Q: How does an antibody grip a small helical surface that mixes acidic and basic side chains with exposed backbone and hydrophobic patches? The target is the CARD domain of mouse NACHT, LRR and PYD domains-containing protein 1b allele 1.

Target sequence: HFMDQHREQLVARVTSVDPLLDKLHGLVLNEESYEAVRAENTNQDKMRKLFNLSRSWSRACKDLFYQALKETHPHLVMDLLEKS

Starting antibody Fv: VH: EVQLLESGGGLVQPGGSLRLSCAASGFTYDDYDDSWVRQAPGKGLEWVSSITDSSGSTYYADSVKGRFTISRDNSKNTLYLQMNSLRAEDTAVYYCAREYDPDHNFLKFEEVWGQGTTVTVSS VL: QAVLTQPASLSASPGASASLTCTLRSGINVGRKLIYWYQQKPGSPPQYLLRYFSDSFKQQGSGVPSRFSGSKDASANAGILLISGLQSEDEADYYCMILDLFKYVFGGGTKLTVL

Predicted complex (target, then binder):
Amino acid sequence: HFMDQHREQLVARVTSVDPLLDKLHGLVLNEESYEAVRAENTNQDKMRKLFNLSRSWSRACKDLFYQALKETHPHLVMDLLEKS
Amino acid sequence: EVQLLESGGGLVQPGGSLRLSCAASGFTYDDYDDSWVRQAPGKGLEWVSSITDSSGSTYYADSVKGRFTISRDNSKNTLYLQMNSLRAEDTAVYYCAREYDPDHNFLKFEEVWGQGTTVTVSS
Amino acid sequence: QAVLTQPASLSASPGASASLTCTLRSGINVGRKLIYWYQQKPGSPPQYLLRYFSDSFKQQGSGVPSRFSGSKDASANAGILLISGLQSEDEADYYCMILDLFKYVFGGGTKLTVL
């Protein structure tokens, strides 16, 4: 999946993490998971925690993450698609 | 062409057990999510359980949690549903369904269903 | 209160259009849900038709005619399955489904009659 293929780049380059988490809240993140990720101190640690939670996600959940990422970081998504 | 075929249904008494099988064929890739969905006579569809491709995480409807177990043997291309402590309300046709990407590029989505196997729980 | 509500039946004429609704429970925002649609004819298994999140995030099932399309009505908090150019073979039961925190939930289904 796109998110698994680009894990390192997404951890390094996603900057608007809280807006991304807000789109995932109530979709693929329950309240406890949402708060746990938001509580991390850096964007990188937030993204690492999010990826750890994603290990249990279905394909549909990962598709929803991709859509949320495209909405919040459209240029990053386009750049990663071009380099794949 | 892709195909799913359920088997293992039958008549069982309350409190009994059954194991359903879903044989998969024609799939090129091994990254798919599988589900069991049931339909009681004259009723609508009810999701029962799913197993993910990634970590093999399992999910259950509240109505079956603790009694049913979904599993998958990828070496045999077979999905299973172990049903224990069966009740009359478990009487239904049980379908397996598979979500997959035919091109393996995360841009497409397909879903295929089996023909169903009937489980009847009755004294 | 059911998570997804579909009308029990709907009738429409051949050649017309049918708009099947799938209304989400208060507190669940349709704009944030991926809506799946299925067709089931008597004596047959369900068949996947399509899924819809937005015009840029949707997938049609293989072999499903383009006259089947998905949309959302935000004011009604509902997913919509539109079937245009109705044919007699479209007479079937139609189910919507959503993914809600890793669990799937079906609507009660709508029986479409083509008269």

A: It has to repay the cost of stripping water from polar groups while covering the nonpolar ones. The structures and every binding change here are computational predictions, unconfirmed by measurement. H: and L: mark the binder's heavy and light chains, target residues have no prefix, and numbering is sequential along each chain.

Q: Does the mutant with H:Ser55Asp and L:Phe57Leu bind more tightly than the start?

A: No, predicted binding is essentially unchanged, so the start remains the current lead. H:Asp55 rests against Arg55 and Ser56 but lacks serine's hydrogen bond to the Arg55 backbone. L:Leu57 loses Leu64, while new hydrogen bonds from L:Ser54 and L:Ser56 to Gln67 may compensate.

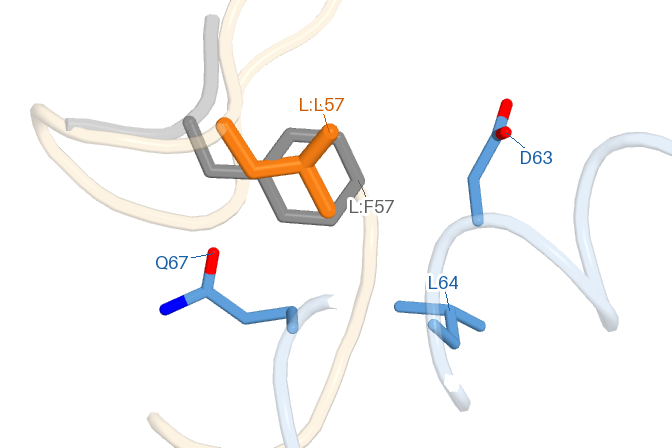
L:Phe57Leu beside Asp63, Leu64 and Gln67, with the old side chain gray, the new one orange and target residues blue. Each close-up shows one of several predicted models, with close polar atoms joined by dashes; the text follows the consensus of the predictions, so the two can differ.

Q: Gain, loss or no change from H:Leu107Glu?

A: No change is predicted. The leucine has no stable contact here and the glutamate only grazes Tyr66, so little seems at stake.

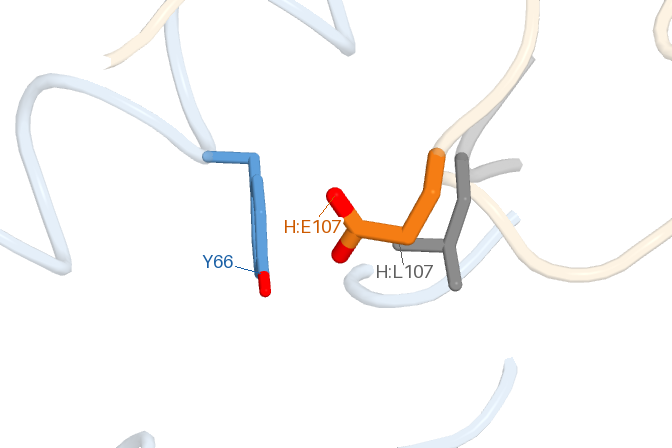
H:Leu107Glu beside Tyr66.

Q: Do L:Leu101Phe and L:Phe102His improve complementarity?

A: Yes, predicted binding improves slightly, and this becomes the current lead. In CDR-L3, L:Phe101 adds Val28 and Leu29 to leucine's contacts with Gly26 and Asn30. L:His102 keeps Trp57 but gives up Val28 and Cys61. A broad ring may cover the target loop better, though neither substitution is isolated.

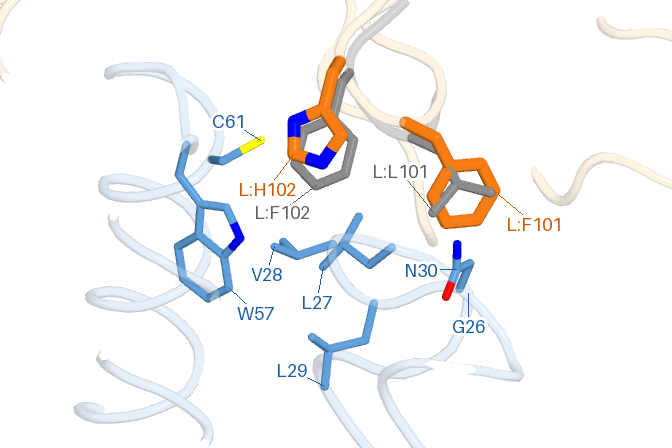
L:Leu101Phe and L:Phe102His beside the Gly26–Asn30 loop, Trp57 and Cys61.

Q: Is it correct that H:Ser57Glu with L:Phe57Thr outperforms the current lead?

A: No, it is predicted to underperform. H:Glu57 touches Ser56 just as serine does. L:Thr57 hydrogen-bonds to Gln67 but loses the ring's packing against Asp63 and Leu64, and L:Phe101 slips off Leu29 and Asn30. Either substitution could be responsible.

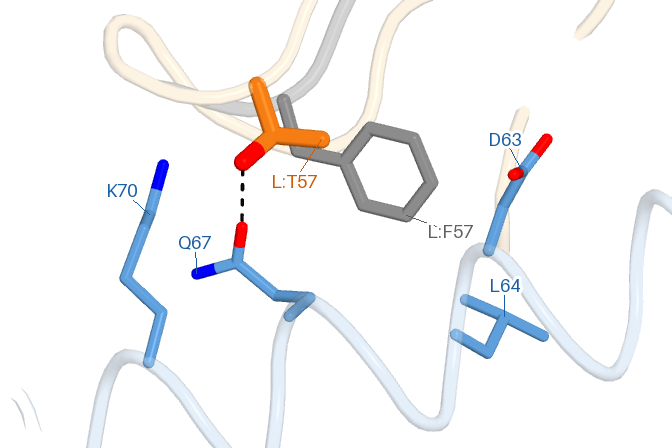
L:Phe57Thr beside Asp63, Leu64, Gln67 and Lys70.

Q: Does the mutant with L:Phe57Leu and L:His102Asn bind more tightly?

A: No, modelled binding stays about the same. L:Leu57 keeps Leu64 and Gln67 but loses Asp63, and L:Asn102 only brushes Trp57 and its neighbours. Meanwhile, Arg59 switches its salt bridge from H:Asp31 to H:Asp101.

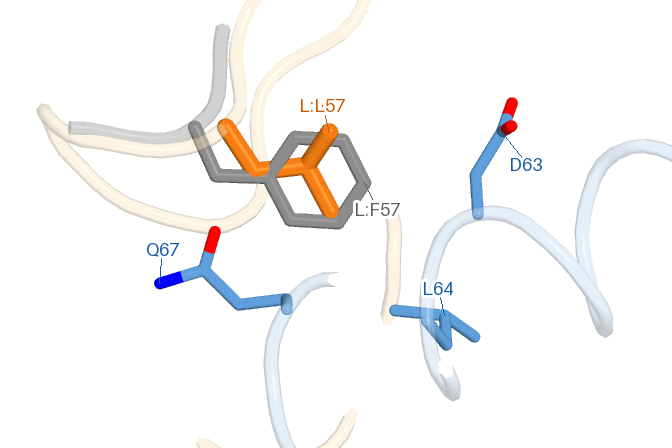
L:Phe57Leu beside Asp63, Leu64 and Gln67.

Q: Gain, loss or no change from H:Lys108Asp with L:Phe101Asn?

A: No change is expected. H:Asp108 skims Arg59, where lysine has no lasting contact. L:Asn101 surrenders most of the loop packing, while H:Leu107 picks up Tyr66. The contacts do not clearly explain why losing the ring costs so little.

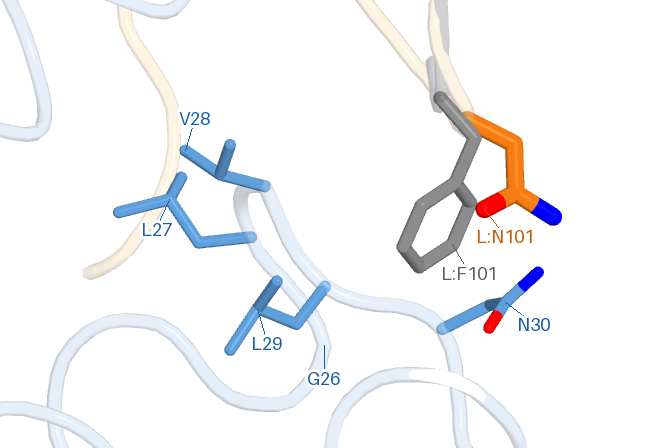
L:Phe101Asn beside the Gly26–Asn30 loop.

Q: Does L:Phe57Glu improve the fit?

A: No, computed binding is about unchanged. Glutamate exchanges packing against Asp63 and Leu64 for a hydrogen bond to Gln67 and a salt bridge with Lys70. Well-placed polar contacts can apparently stand in for the ring.

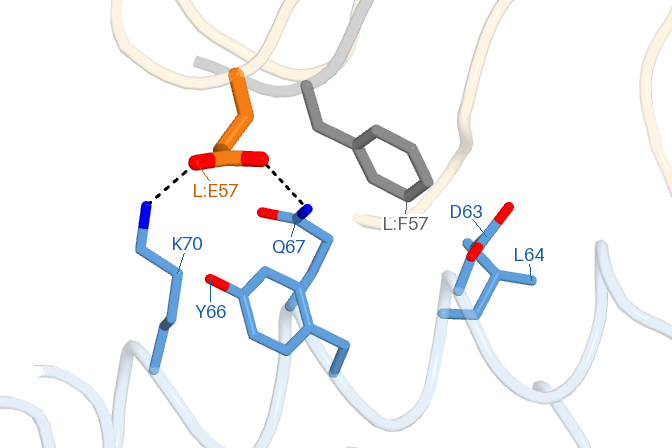
L:Phe57Glu beside Asp63, Leu64, Gln67 and Lys70.

Q: Is it correct that H:Glu99Trp with L:Tyr104Asn outperforms the current lead?

A: No, it underperforms in the prediction. H:Trp99 barely reaches Ala60, replacing a glutamate with no stable contact, and L:Asn104 loses tyrosine's light touch on Ser58 and Ala60. Such faint contacts explain little, and the cost may lie in how the binder's own loops pack.

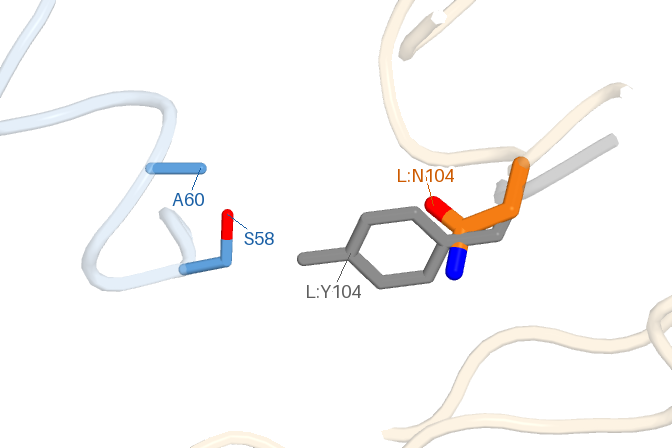
L:Tyr104Asn beside Ser58 and Ala60.

Q: Does the L:Arg32Asn mutant bind more tightly?

A: No, predicted binding is essentially unchanged. Arginine's hydrogen bonds to the Lys23 and His25 backbone give way to glancing contact with Gly26 and Leu27. Arg59 leaves H:Asp31 for H:Asp101 and the CDR-H3 backbone, which may offset that loss.

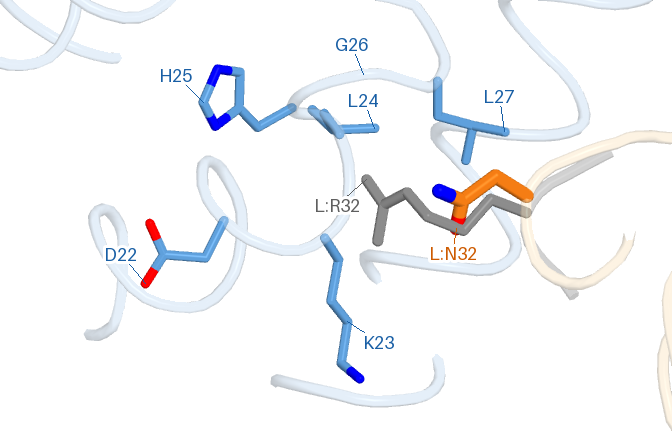
L:Arg32Asn beside the stretch from Asp22 to Leu27.

Q: Gain, loss or no change from H:Asp31Glu with H:Phe106Leu?

A: A slight predicted gain, making this the current lead. The longer H:Glu31 keeps the Arg59 salt bridge and trades a backbone hydrogen bond with Arg59 for one to the His1 backbone. H:Leu106 retains Tyr66 and contacts Asp63 instead of His1. The credit cannot be divided between them.

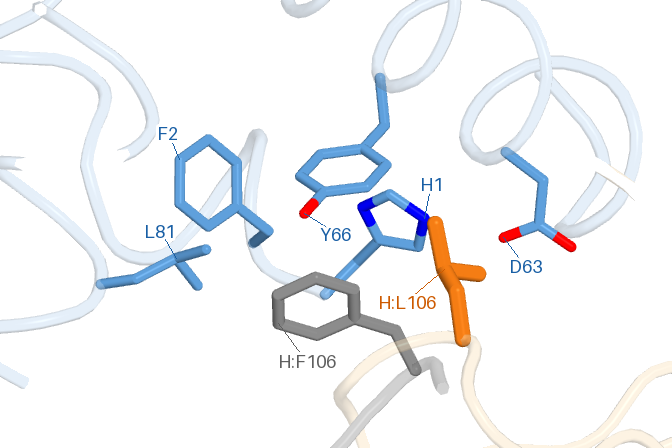
H:Phe106Leu beside His1, Phe2, Asp63, Tyr66 and Leu81.

Q: Do L:Phe101Ile and L:His102Asn improve complementarity?

A: No, modelled binding worsens. L:Ile101 holds only Asn30, losing Gly26 and Leu29, and L:Asn102 merely grazes Trp57. H:Glu31 also loses its bonds to His1 and Arg59. Loosening two adjacent CDR-L3 contacts is a plausible cause.

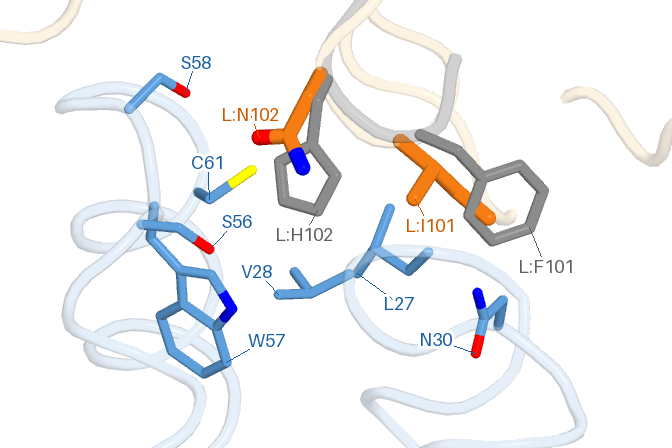
L:Phe101Ile and L:His102Asn beside Val28, Asn30, Trp57 and Cys61.

Q: Is it fair to say that H:Thr52Ile with H:Ser55Asp outperforms the current lead?

A: No, the prediction is that it probably underperforms. H:Ile52 lies against Ser58 as threonine does, while H:Asp55 again forfeits the hydrogen bond to the Arg55 backbone. The earlier mutant with that aspartate comes out level, so the lost bond is at most a partial explanation.

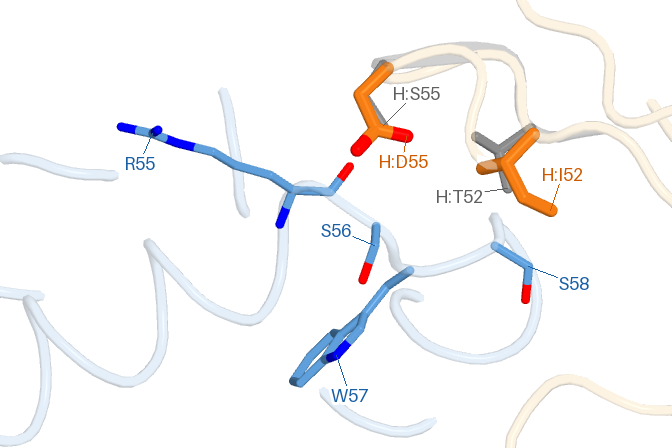
H:Thr52Ile and H:Ser55Asp beside Arg55, Ser56, Trp57 and Ser58.

Q: Does the H:Asp101Glu mutant bind more tightly?

A: Yes, it is predicted to bind slightly more tightly and becomes the current lead. Aspartate scarcely reaches Arg59, whereas glutamate, one methylene longer, forms a salt bridge. That attraction seems to outweigh its proximity to the negative Asp63.

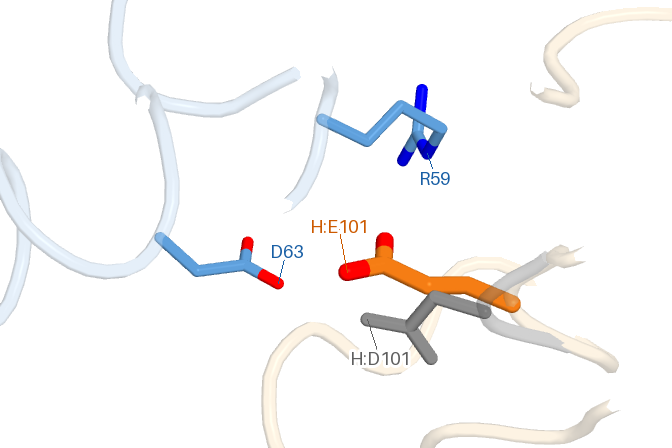
H:Asp101Glu beside Arg59 and Asp63.

Q: Gain, loss or no change from H:Glu101Asp with H:Phe109Pro?

A: A predicted gain, and this is now the current lead. H:Asp101 gives up the salt bridge and stays near Asp63, while neither residue at H:109 has a stable target contact. Because the reversion undoes the previous step, the proline alone separates this mutant from an earlier, lower-ranked lead. It may reshape or stiffen CDR-H3, since H:His104 now meets His1 and the H:Asn105 backbone hydrogen-bonds to Tyr66.

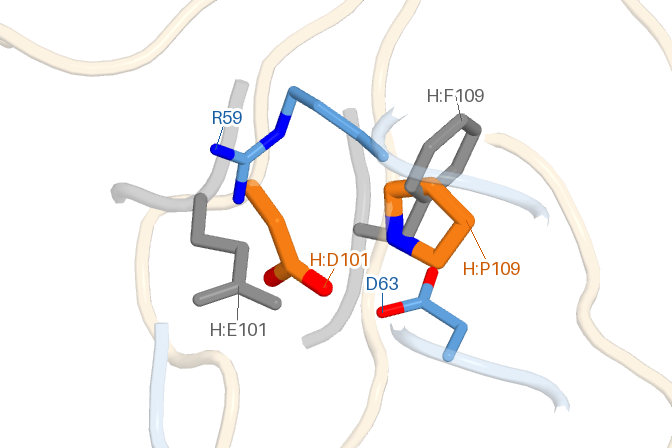
H:Glu101Asp and H:Phe109Pro, shown with Arg59 and Asp63.

Q: Do H:Glu31Asp and L:Phe101Ile improve the fit?

A: No, computed binding worsens slightly. H:Asp31 keeps the Arg59 salt bridge but misses the His1 backbone, and L:Ile101 loses Val28 and Leu29. Shorter reach at either position could account for it.

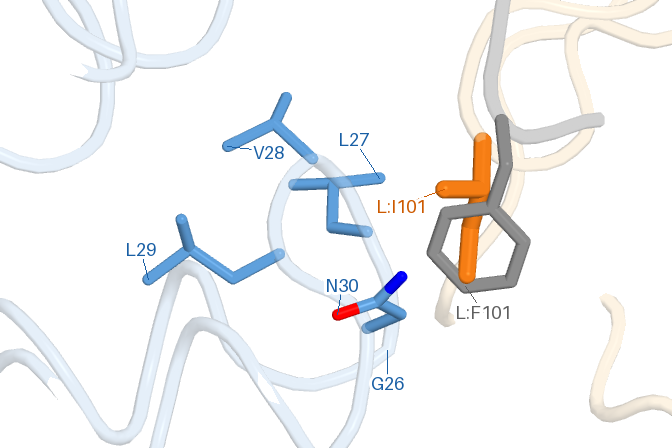
L:Phe101Ile beside the Gly26–Asn30 loop.

Q: Is it correct that L:Phe57His with L:His102Ser outperforms the current lead?

A: No, it is predicted to fall far short. L:His57 touches the same three residues as phenylalanine, Asp63, Leu64 and Gln67, while L:Ser102 loses Trp57 and finds no other partner. Uncovering Trp57 may contribute, as may putting a more polar ring against Leu64.

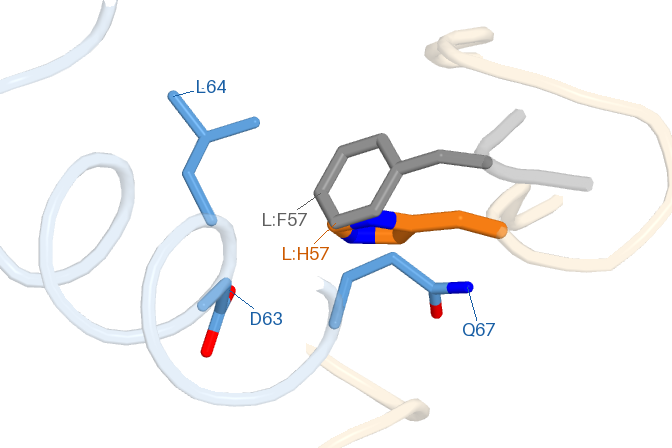
L:Phe57His beside Asp63, Leu64 and Gln67.

Q: Does the mutant with L:Ser56Tyr and L:Phe57His bind more tightly?

A: No, predicted binding is far weaker. L:Tyr56, like serine, only skims the surface around Gln67, and L:His57 keeps Leu64 and Gln67 but loses Asp63. Both L:His57 mutants also lose the salt bridge from H:Asp53 to Arg59 and the packing of H:His104 against His1. That casts suspicion on the histidine, although it never appears alone.

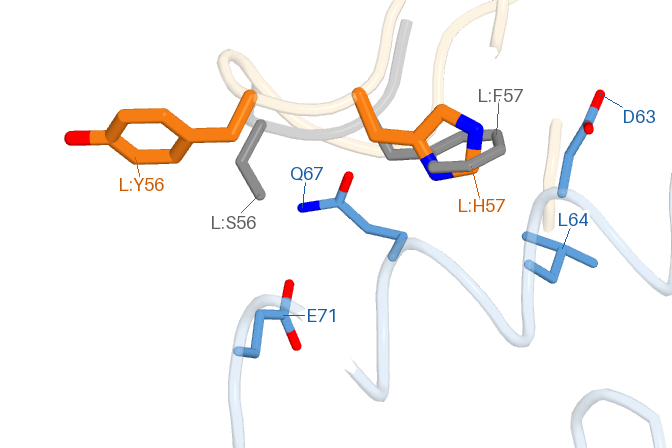
L:Ser56Tyr and L:Phe57His beside Asp63, Leu64, Gln67 and Glu71.

Q: Gain, loss or no change from H:Asp101Glu with L:Phe101Leu?

A: A predicted loss. H:Glu101 regains the Arg59 salt bridge, but L:Leu101 loses Leu29 and Asn30, and the contacts of H:His104 with His1 and H:Asn105 with Tyr66 disappear. The missing ring may be the cause, or the glutamate may suit CDR-H3 less well once the proline is present.

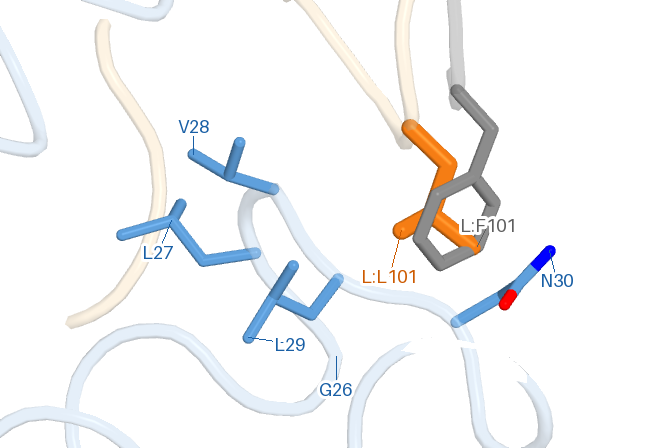
L:Phe101Leu beside the Gly26–Asn30 loop.

Q: Which design ranks best overall?

A: The current lead, predicted to bind far better than the start. It carries H:Asp31Glu, H:Phe106Leu, H:Phe109Pro, L:Leu101Phe and L:Phe102His, and its interface is modelled with confidence.

Its sequence: VH: EVQLLESGGGLVQPGGSLRLSCAASGFTYDEYDDSWVRQAPGKGLEWVSSITDSSGSTYYADSVKGRFTISRDNSKNTLYLQMNSLRAEDTAVYYCAREYDPDHNLLKPEEVWGQGTTVTVSS VL: QAVLTQPASLSASPGASASLTCTLRSGINVGRKLIYWYQQKPGSPPQYLLRYFSDSFKQQGSGVPSRFSGSKDASANAGILLISGLQSEDEADYYCMILDFHKYVFGGGTKLTVL

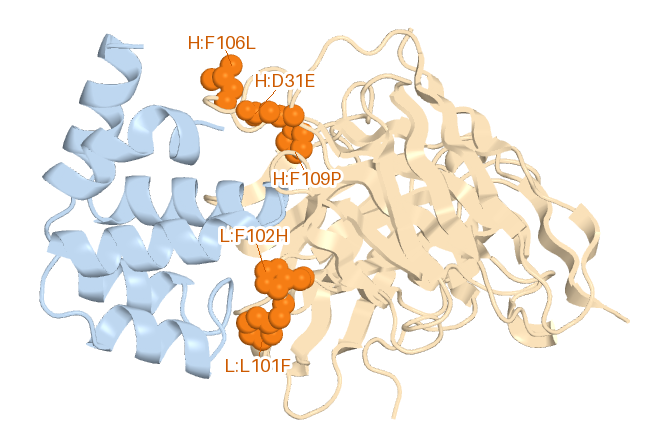
The whole complex, with the target pale blue, the binder pale orange and side chains that differ from the start as orange spheres.

Q: What does this target want from a binder?

A: The predictions favor acidic side chains around Arg59, supplied by H:Glu31, H:Asp33 and H:Asp53, and a basic partner for Asp63 in L:Arg51. Exposed target backbone takes hydrogen bonds from H:Ser55, H:Tyr59 and L:Arg32, though the last can become asparagine at little predicted cost.

For packing, they favor L:Phe101 across the Gly26–Asn30 loop, a ring at L:102 against Trp57, and L:Phe57 over Leu64 and Gln67, where leucine or a glutamate reaching Lys70 is also tolerated. Proline is favored at H:109, probably for positioning CDR-H3 against His1 and Tyr66.

They argue most strongly against mutants carrying histidine at L:57. They also disfavor those with isoleucine or leucine at L:101, serine at L:102, or H:Trp99 with L:Asn104. Each of these warnings rests on paired substitutions, so the share of any single residue remains uncertain.